Editing an antibody against a bacterial carrier domain

The target was a small bacterial carrier domain, from a protein that may be larger than the stretch used here. Its site combined an acidic loop, running from Glu31 to Asp34, with helical surfaces that included Leu27 and Glu28, Ser35 to Ile42, and Ala55 to Gly59. The structures and binding outcomes below were all computed, and none was measured.

Target sequence: MNKKKFLNEIEEIIEVDAETLSGDELLEDLEDWDSLAVMGFIAMVDRQFSMTLDAEKIGQCKSVNDLCGLLGDKVSK

Starting antibody variable domains: VH: EVQLVESGGGLVQPGGSLRLSCAASGFTLSGHRAHWVRQAPGKGLEWVARIGMSSGKTRYADSVKGRFTISADTSKNTAYLQMNSLRAEDTAVYYCARDNPNFILGKPRLDYWGQGTLVTVSS VL: DIQMTQSPSSLSASVGDRVTITCRASQDYGGLLKYFVAWYQQKPGKAPKLLIYWYDRLQSGVPSRFSGSGSGTDFTLTISSLQPEDFATYYCQQYLLVPFTFGQGTKVEIK

Backbone model:
Amino acid sequence: MNKKKFLNEIEEIIEVDAETLSGDELLEDLEDWDSLAVMGFIAMVDRQFSMTLDAEKIGQCKSVNDLCGLLGDKVSK
Amino acid sequence: EVQLVESGGGLVQPGGSLRLSCAASGFTLSGHRAHWVRQAPGKGLEWVARIGMSSGKTRYADSVKGRFTISADTSKNTAYLQMNSLRAEDTAVYYCARDNPNFILGKPRLDYWGQGTLVTVSS
Amino acid sequence: DIQMTQSPSSLSASVGDRVTITCRASQDYGGLLKYFVAWYQQKPGKAPKLLIYWYDRLQSGVPSRFSGSGSGTDFTLTISSLQPEDFATYYCQQYLLVPFTFGQGTKVEIK
């Protein structure tokens, strides 16, 4: 998955328009990065990569790029 | 110095209306969610509604859906609860609370509450 | 809706006692629920006060004798050495899914 596709998955989860996110956004500034978004992110990662993400690691993320970093090599840029 | 102050409670007849206010001071409500939580006399806490102060996105408990409307005025740093078609079972102290909804480790939720305002629905 | 069931409904204890209050959720959502559990203290005529969030994180200004723990559907608030100011009603809450439900409360009374 390329980074643009990853950002689009996040945009769909938090219900913002495509190409809104650059990756530098702080999660604390994204009001809709809430419990439903976390559920959606975990489900998306499981569906796309057969990975089970630990919610505690998700909670340690500060930015959208940090979320991308949890996927390592599975997201190319 | 962070404060939430509820107002607008009082005695109202069944079928009547009231508007509650939750005024914030010592911080800016924009970027947060505001919640209303009520407590009937001698009973436990019941979540009623929330609003994203910047987004305007709302959610309601089924018991109040269609009768209550939560709203925000960021220029006044205030959230409101318009309560219509009031019933005896709506009698409660109504609290507003600040929410930090973002899923960030170490970020508290519902961390500040107002003192509450009493709504009595009675003939 | 996620139901939160507290136990016991009330208890009597002495100053210095270790007090344990439990909260059971109806669902755990693959272990996700615990990150969305909070505990509140409420004294008569006062607003609730946040004690614990993220099931085990202590809110700023709350004494270290309070602690939270749990996993799956089972969560615990512990007061290691009960103090006179701790006689109150305690509520757990889930904030994973709307409606954000509270437990029915546990009243802690002086023995």
């Amino acid at each position: 998955m390329n980074k643009k596709k990853f950002l689009n998955e996040i945009e769909e989860i938090i219900e913002v328009d495509a190409e809104t996110l650059s990756g530098d956004e702080l999660l604390e500034d994204l009001e809709d990065w809430d419990s439903l978004a976390v559920m959606g992110f975990i489900a998306m990662v499981d569906r796309q990569f057969s990975m089970t993400l630990d919610a505690e690691k998700i909670g340690q993320c500060k930015s959208v790029n940090d979320l991308c970093g949890l996927l390592g090599d599975k997201v190319s840029k | 110095e962070v404060q939430l102050v509820e107002s607008g409670g009082g005695l109202v007849q069944p079928g009547g209306s009231l508007r509650l206010s939750c005024a914030a001071s010592g911080f800016t409500l924009s970027g947060h969610r505001a919640h209303w939580v009520r407590q009937a006399p001698g009973k436990g806490l019941e979540w009623v509604a929330r609003i994203g102060m910047s987004s305007g996105k709302t959610r309601y408990a089924d018991s109040v859906k269609g009768r209550f409307t939560i709203s925000a005025d960021t220029s006044k740093n205030t959230a409101y609860l318009q309560m219509n078609s009031l019933r005896a079972e709506d009698t409660a102290v109504y609290y507003c609370a600040r929410d930090n909804p973002n899923f960030i480790l170490g970020k508290p939720r519902l961390d500040y509450w107002g003192q509450g305002t009493l709504v009595t629905v009675s003939s | 809706d996620i139901q939160m069931t507290q136990s016991p409904s009330s208890l009597s204890a002495s100053v210095g006692d270790r007090v344990t209050i439990t909260c059971r959720a109806s669902q755990d959502y693959g272990g996700l629920l615990k990150y969305f559990v909070a505990w509140y203290q409420q004294k008569p005529g006062k607003a609730p006060k946040l004690l614990i969030y993220w099931y085990d994180r202590l809110q700023s200004g709350v004494p270290s004798r309070f602690s939270g723990s749990g996993s799956g559907t089972d969560f615990t608030l512990t007061i290691s050495s009960l103090q006179p100011e701790d006689f109150a009603t305690y509520y757990c809450q889930q904030y994973l899914l709307v409606p954000f439900t509270f437990g029915q409360g546990t009243k802690v009374e002086i023995k």

Heavy-chain residues carry the prefix H:, light-chain residues carry L:, and target residues have none. Numbering is sequential along each chain, and the antibody's binding loops are called CDRs.

In the starting model, CDR-H1 and CDR-H2 faced the acidic loop, CDR-H3 reached between Leu27, Trp33 and Gly59, and the light chain lay against Ser35, Met39, Ala55 and Glu56. A script chose the edits, applying each set to the best design so far.

The first variant changed H:serine 55 to lysine, H:leucine 105 to threonine, L:leucine 32 to valine and L:phenylalanine 36 to asparagine. It was a far poorer predicted binder. Originally H:Ser55 hydrogen-bonded to Glu31, H:Leu105 bonded to the Gly59 backbone, and L:Leu32 and L:Phe36 in CDR-L1 rested on Met39 and Ser35. Smaller light-chain side chains may have left that helix poorly covered, but the variant had no reliable placement to inspect.

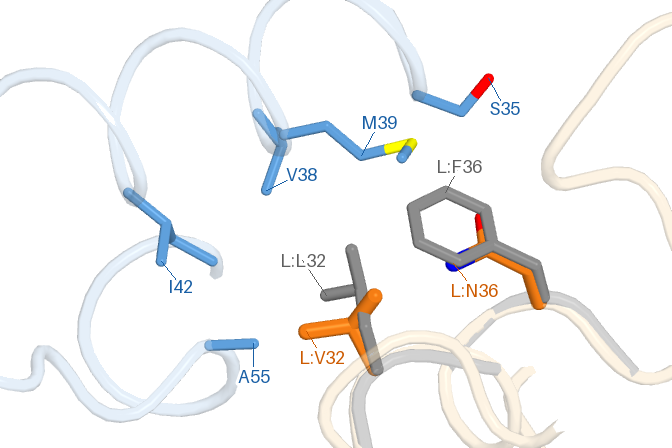
L:leucine 32 to valine and L:phenylalanine 36 to asparagine, laid onto the earlier pose near Ser35 and Met39, with old side chains gray, new ones orange and target residues blue. Dashes in these pictures mark polar contacts in a single prediction; the text counts only contacts that most of the models share.

Next came H:arginine 33 to tyrosine, H:serine 54 to glycine, H:isoleucine 104 to histidine and L:tyrosine 35 to histidine. The modelled interaction got much weaker. In CDR-H1, the salt bridges from H:Arg33 to Asp32 and Asp34 gave way to neutral hydrogen bonds, while H:His104 left Leu27 for Cys61 and Lys62. H:Gly54 bonded to Glu31, L:His35 kept the tyrosine's partners, and salt bridges formed elsewhere, but these evidently did not compensate.

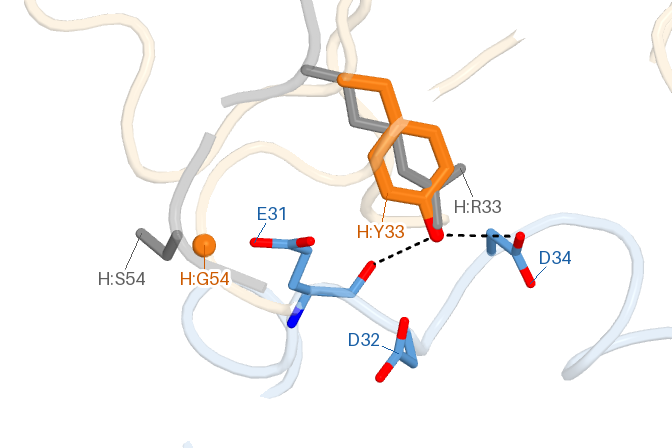
H:arginine 33 to tyrosine and H:serine 54 to glycine, with Glu31, Asp32 and Asp34.

Changing H:proline 101 to asparagine, L:phenylalanine 36 to leucine and L:tyrosine 95 to glutamine was predicted to diminish binding. Before and after, H:101 only grazed the acidic loop, L:36 lay against Ser35, and L:95 brushed that serine. New salt bridges even appeared elsewhere, so the contacts did not explain the decline.

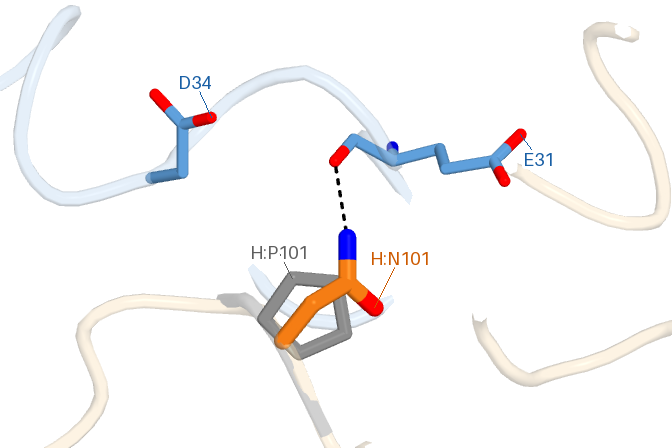
H:proline 101 to asparagine, with Glu31 and Asp34.

Another variant combined H:arginine 33 to methionine, H:serine 55 to arginine, L:leucine 32 to isoleucine and L:leucine 97 to tyrosine. It came out far behind in the prediction, with no dependable pose. Methionine could not reproduce the salt bridges of H:Arg33, and arginine was much longer than the serine that had reached Glu31. The light-chain edits also reshaped the surface facing Met39, leaving several possible causes.

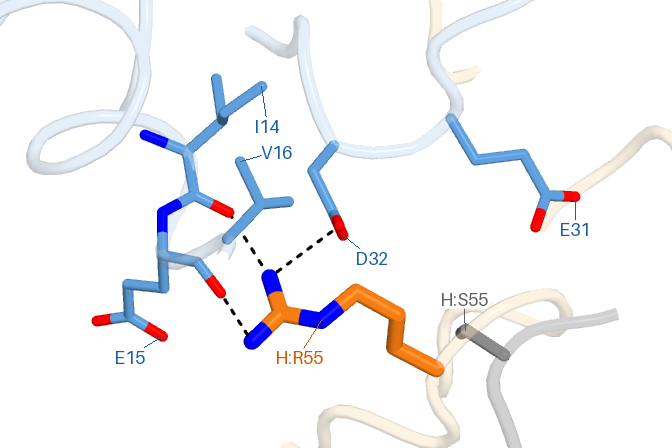
H:serine 55 to arginine, with Glu15, Val16, Glu31 and Asp32.

The edits H:asparagine 102 to glycine, H:isoleucine 104 to glycine and L:lysine 34 to proline were predicted to weaken binding sharply. H:Asn102 had hydrogen-bonded to the backbones of Leu27 and Leu30, H:Ile104 had leaned on Leu27, and L:Lys34 had no steady partner. Glycines loosen a loop and proline constrains one, so both CDR-H3 and CDR-L1 may have changed shape, although no convincing complex emerged to show it.

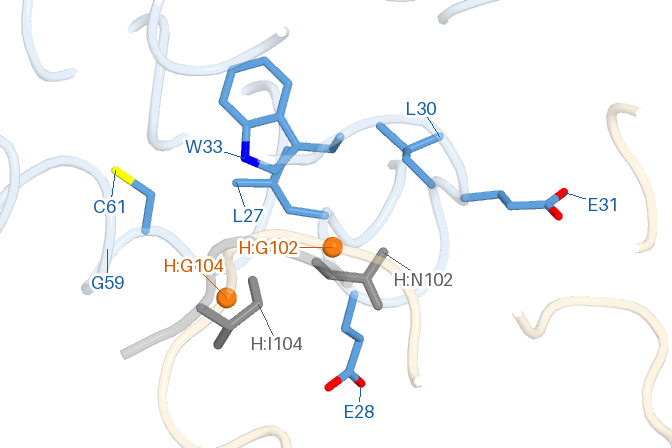
H:asparagine 102 to glycine and H:isoleucine 104 to glycine, with Leu27, Glu28, Leu30 and Trp33.

With H:proline 101 to tryptophan, H:asparagine 102 to tyrosine and L:leucine 32 to valine, the modelled interaction became far weaker. Its geometry was uncertain. Adjacent aromatic rings may have crowded CDR-H3 where the compact asparagine had met the target's backbone, and valine offered less reach toward Met39.

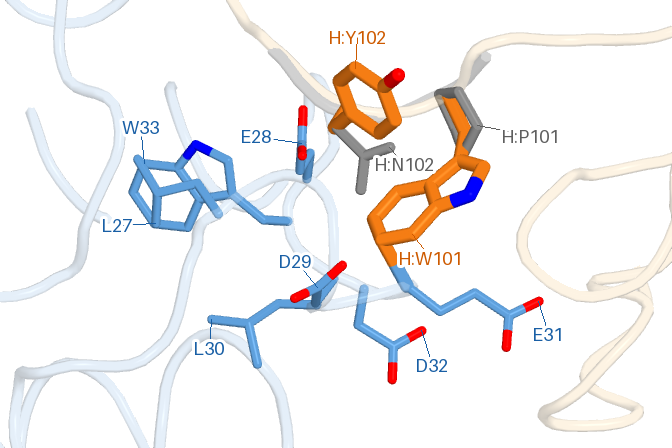
H:proline 101 to tryptophan and H:asparagine 102 to tyrosine, with Leu27, Glu28, Leu30 and Glu31.

The next variant changed H:alanine 34 to valine, H:arginine 50 to tyrosine, H:serine 54 to lysine and H:lysine 107 to threonine. It was predicted to boost binding and became the best design so far. In CDR-H2, H:Lys54 made a backbone hydrogen bond to Glu31, which the serine had only grazed. A positive charge plausibly suited this acidic neighborhood, though the bond itself did not require lysine. H:Val34, H:Tyr50 and H:Thr107 had no steady target contacts, so any contribution from them was probably indirect. All four edits were carried forward, with none tested alone.

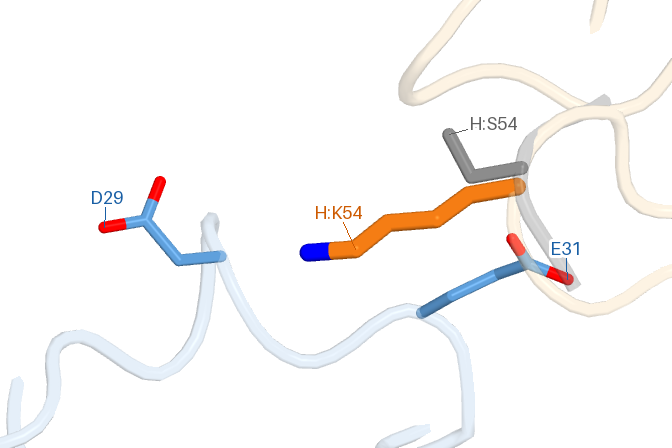
H:serine 54 to lysine, with Asp29 and Glu31.

On that background, H:serine 55 to tyrosine, L:leucine 32 to tyrosine and L:leucine 96 to glycine gave a much poorer predicted binder. H:Tyr55 gave up the serine's hydrogen bonds to Glu31 and settled on Val16. L:Tyr32 spread across Met39, Ile42 and Ala55, but in CDR-L3, L:Gly96 lost the leucine's bond to Ser35 and its close fit against Met39. H:Phe103 also lost a bond to Trp33. Broader coverage in one spot apparently could not offset these losses.

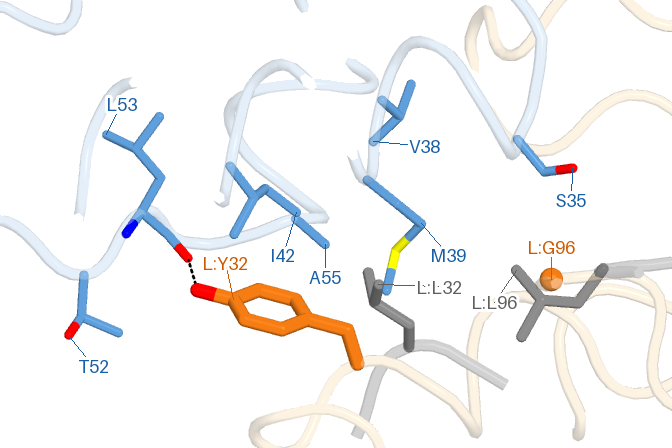
L:leucine 32 to tyrosine and L:leucine 96 to glycine, with Ser35, Met39, Ile42 and Ala55.

A variant with H:leucine 105 to phenylalanine, L:tyrosine 35 to isoleucine and L:arginine 57 to lysine came out behind in the prediction. H:105 kept its backbone bond to Gly59. However, L:Ile35 only skimmed Ala55 where tyrosine had covered Ala55 and Glu56, L:Lys57 lost the arginine's faint contact with Glu56, and L:Leu32 slipped off Ile42. Thinner light-chain packing was a likely cause.

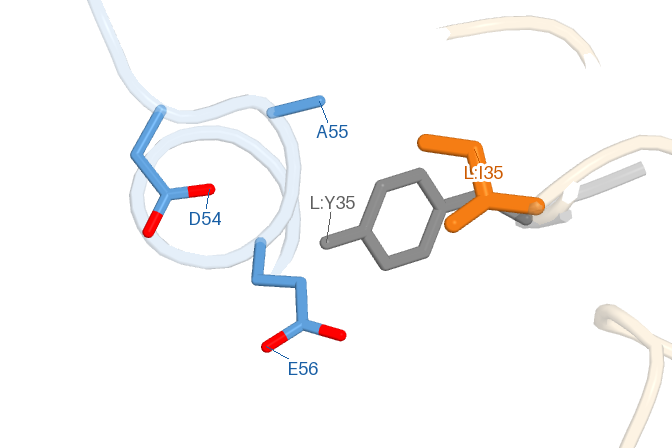
L:tyrosine 35 to isoleucine, with Asp54, Ala55 and Glu56.

Then came H:phenylalanine 103 to tyrosine, H:isoleucine 104 to histidine and L:leucine 97 to valine, which were predicted to diminish binding greatly. H:Phe103 had nestled among Val38, Ala55, Ile58 and Gly59. Tyrosine kept much of that fit and bonded to the Ala55 backbone, but brought a hydroxyl into largely nonpolar surroundings. H:His104 lost the isoleucine's packing on Leu27 and Glu28, while L:Val97 moved against Met39. Either polar replacement could have been costly.

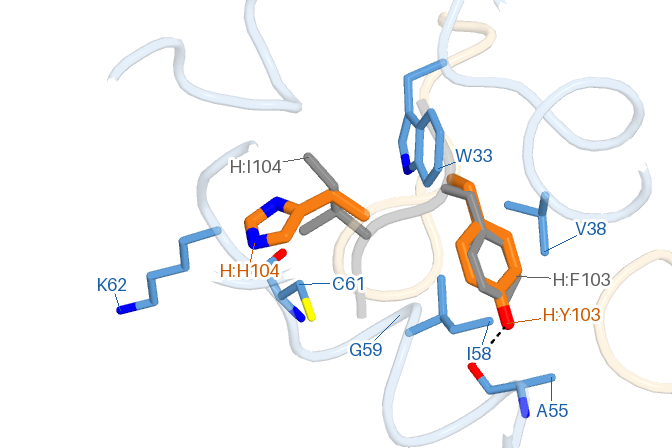
H:phenylalanine 103 to tyrosine and H:isoleucine 104 to histidine, with Trp33, Val38, Ala55, Ile58 and Gly59.

After H:proline 101 to asparagine, H:isoleucine 104 to valine, H:leucine 105 to histidine and L:leucine 32 to valine, the modelled interaction got weaker. H:Val104 and H:His105 preserved their predecessors' contacts, and H:Asn101 added a bond to the Glu31 backbone. The visible loss was at L:Val32, which seemed too short to sit firmly on Ile42. Removing proline may also have relaxed CDR-H3.

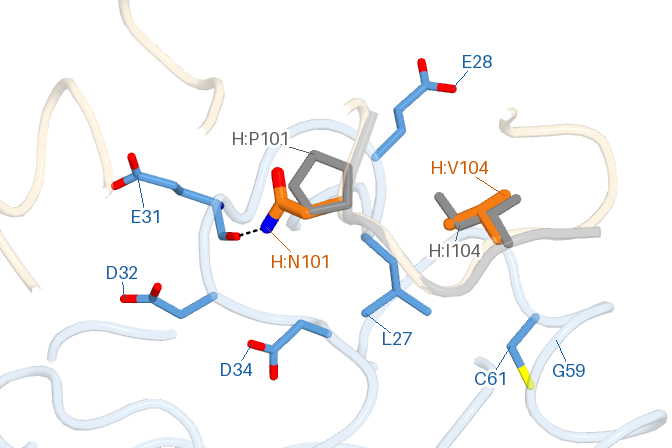
H:isoleucine 104 to valine and H:proline 101 to asparagine, with Leu27, Glu28 and Glu31.

The combination of H:methionine 53 to glutamine, L:tyrosine 35 to arginine and L:leucine 96 to tyrosine fell far behind in the prediction and could not be placed reliably. H:Met53 had been marginal, just brushing Glu31. The other edits put a flexible, charged side chain where a ring had covered Ala55 and Glu56, and a larger, more polar one where leucine had met Met39. Either might have disturbed the fit.

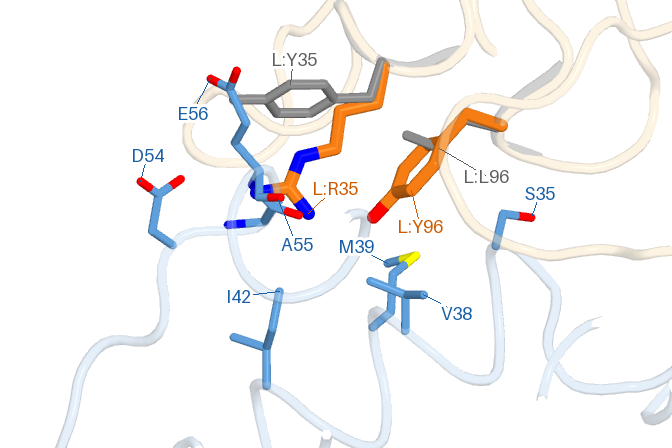
L:leucine 96 to tyrosine and L:tyrosine 35 to arginine, laid onto the earlier pose near Ser35, Met39, Ala55 and Glu56.

Changing H:lysine 54 to leucine, H:proline 101 to arginine and H:phenylalanine 103 to tryptophan was predicted to weaken binding severely. H:Leu54 retained the backbone bond to Glu31, and H:Arg101 hardly reached Glu28. H:Trp103 lay against Trp33 but lost the phenylalanine's hydrogen bonds and its seat between the helices, suggesting that the larger ring did not fit. Neighboring H:Asn102 also let go of Leu27, Glu28 and Leu30.

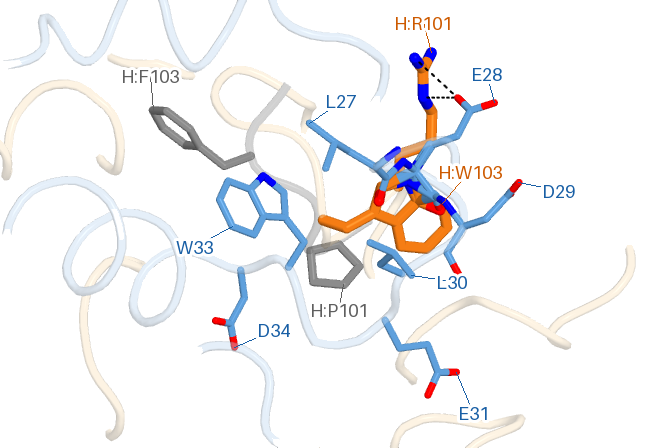
H:phenylalanine 103 to tryptophan and H:proline 101 to arginine, with the old binder laid onto the new pose near Glu28, Glu31 and Trp33.

Three CDR-H3 edits, H:proline 101 to lysine, H:phenylalanine 103 to valine and H:isoleucine 104 to phenylalanine, produced a far poorer predicted binder. H:Lys101 rested on Glu31, but H:Val103 merely grazed Gly59, and H:Phe104 left Leu27 and Glu28 for glancing contacts around Gln60. A ring one position along was apparently no substitute for the ring at H:103.

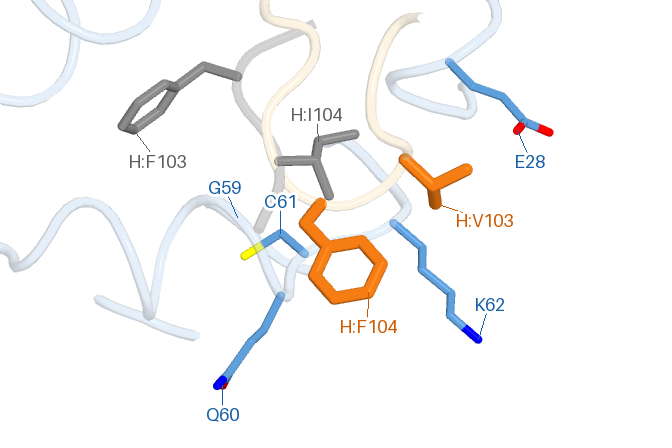
H:phenylalanine 103 to valine and H:isoleucine 104 to phenylalanine, with the old binder laid onto the new pose near Glu28, Gly59 and Gln60.

With H:phenylalanine 103 to methionine, H:leucine 105 to histidine and L:tyrosine 35 to isoleucine, the modelled interaction weakened greatly. H:Met103 stayed bonded to the Trp33 backbone but turned toward Asp34 and Ser35, leaving Ala55, Ile58 and Gly59. H:His105 kept its bond to Gly59, L:Ile35 lost Glu56, and H:Arg33 lost its salt bridge to Asp32. Being hydrophobic seemed insufficient at H:103 without the ring's shape.

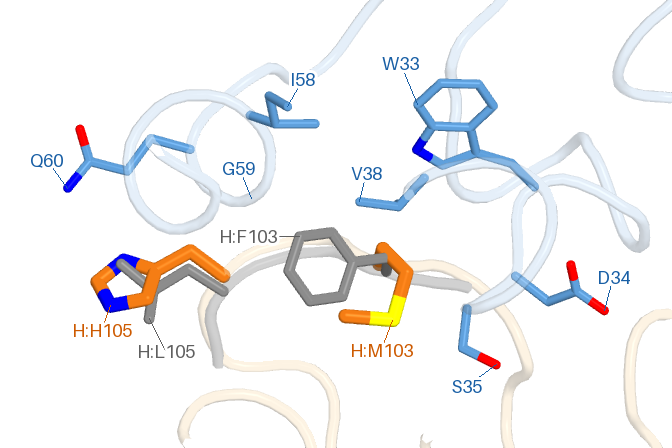
H:phenylalanine 103 to methionine and H:leucine 105 to histidine, with Trp33, Asp34, Val38 and Gly59.

The next set was H:isoleucine 104 to glycine, L:phenylalanine 36 to tyrosine and L:leucine 96 to phenylalanine. It was predicted to strengthen binding and was carried forward as the best design so far. The pose shifted. H:Gly104 exchanged packing on Leu27 and Glu28 for backbone hydrogen bonds to Trp33 and Gly59, perhaps because having no side chain let the loop approach more closely. L:Tyr36 stayed on Ser35, while L:Phe96 kept the leucine's contacts and added packing against that serine. H:Leu105 settled on Ile58 and Gly59, and L:Leu97 on Leu36.

These gains came despite losing the salt bridge from H:Arg33 to Asp32 and the bond from H:Asn102 to Leu27. The same glycine had appeared earlier in a much poorer predicted binder, so the accompanying edits probably mattered.

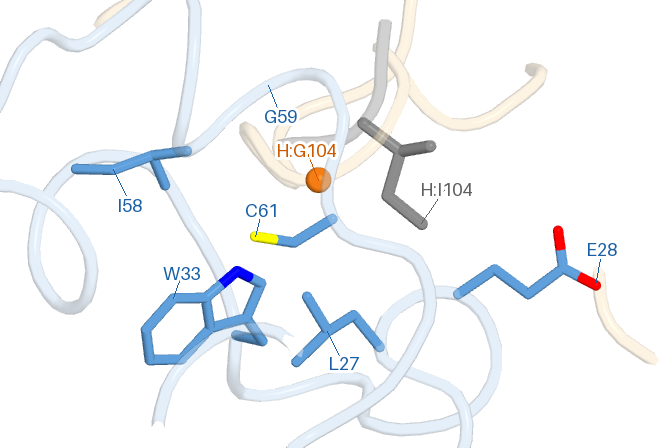
H:isoleucine 104 to glycine, with Leu27, Trp33, Ile58 and Gly59.

From there, H:proline 101 to aspartate, H:glycine 106 to phenylalanine, L:arginine 57 to phenylalanine and L:phenylalanine 96 to tyrosine came out far behind in the prediction. No trustworthy pose resulted. Aspartate risked repulsion from Glu28, where proline had packed, and a ring at H:106 may have crowded Trp33 and Asp34. The light-chain edits removed a positive charge near Glu56 and added a hydroxyl near Met39.

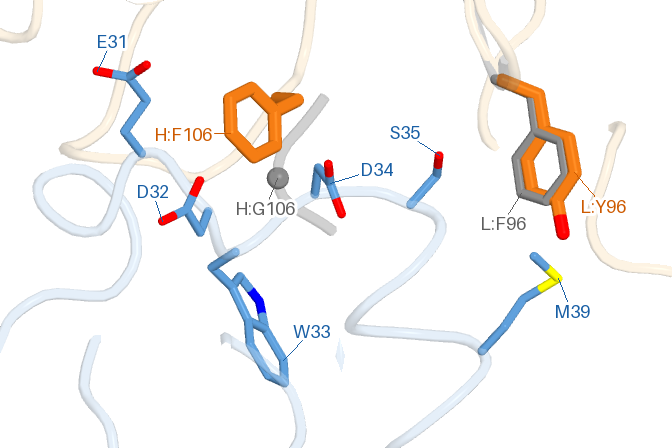
L:phenylalanine 96 to tyrosine and H:glycine 106 to phenylalanine, laid onto the earlier pose near Trp33, Asp34, Ser35 and Met39.

A light-chain variant changed L:tyrosine 35 to phenylalanine, L:valine 37 to leucine and L:aspartate 56 to asparagine. It was predicted to diminish binding substantially. L:Phe35 still covered Ala55, and the other two positions had no steady contacts before or after. Yet the pose moved and H:Gly104 lost its bond to Trp33, hinting at an indirect effect that the local contacts did not explain.

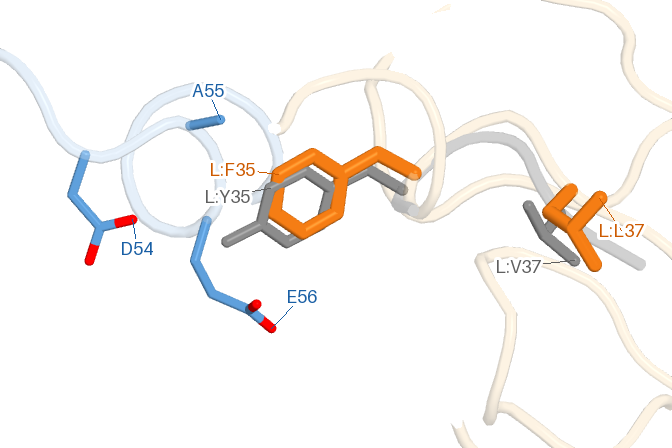
L:tyrosine 35 to phenylalanine and L:valine 37 to leucine, with Asp54, Ala55 and Glu56.

The overall best design carried H:Val34, H:Tyr50, H:Lys54, H:Gly104, H:Thr107, L:Tyr36 and L:Phe96. It was a far better predicted binder than the start, with moderate confidence in its modelled interface.

Final sequences: VH: EVQLVESGGGLVQPGGSLRLSCAASGFTLSGHRVHWVRQAPGKGLEWVAYIGMKSGKTRYADSVKGRFTISADTSKNTAYLQMNSLRAEDTAVYYCARDNPNFGLGTPRLDYWGQGTLVTVSS VL: DIQMTQSPSSLSASVGDRVTITCRASQDYGGLLKYYVAWYQQKPGKAPKLLIYWYDRLQSGVPSRFSGSGSGTDFTLTISSLQPEDFATYYCQQYFLVPFTFGQGTKVEIK

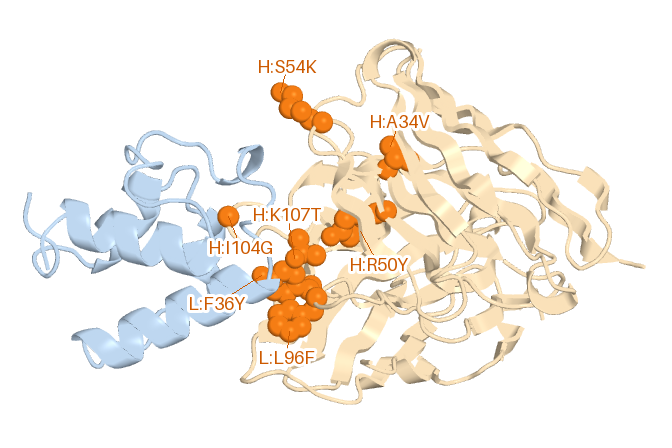
The whole final complex, with the target pale blue, the binder pale orange and side chains that differ from the start as orange spheres.

For this target, the predictions favored polar and basic partners at the acidic loop: H:Arg33 and a small H:Ser55 hydrogen-bonding to Glu31, and H:Lys57 pairing with Asp32. In CDR-H3 they favored proline at H:101 against Glu28, glycine at H:104 bonding to Trp33 and Gly59, and leucine at H:105 on Ile58. H:Thr107 hydrogen-bonded to Ser35 in the final model. The helices suited nonpolar and aromatic cover, with L:Leu32 on Met39 and Ile42, L:Leu97 on Leu36, L:Tyr36 and L:Phe96 around Ser35, and L:Tyr35 and L:Trp54 along Ala55 to Gly59.

The predictions went against bulk at H:55, a shorter side chain at L:32, and every tested replacement of H:Pro101, L:Tyr35 or H:Phe103, although that phenylalanine was not among the final model's main contacts. Because edits always came in groups, these preferences were inferences from combinations. Overall, the modelled interface favored a close backbone fit and well-covered helices over simply adding charge or size.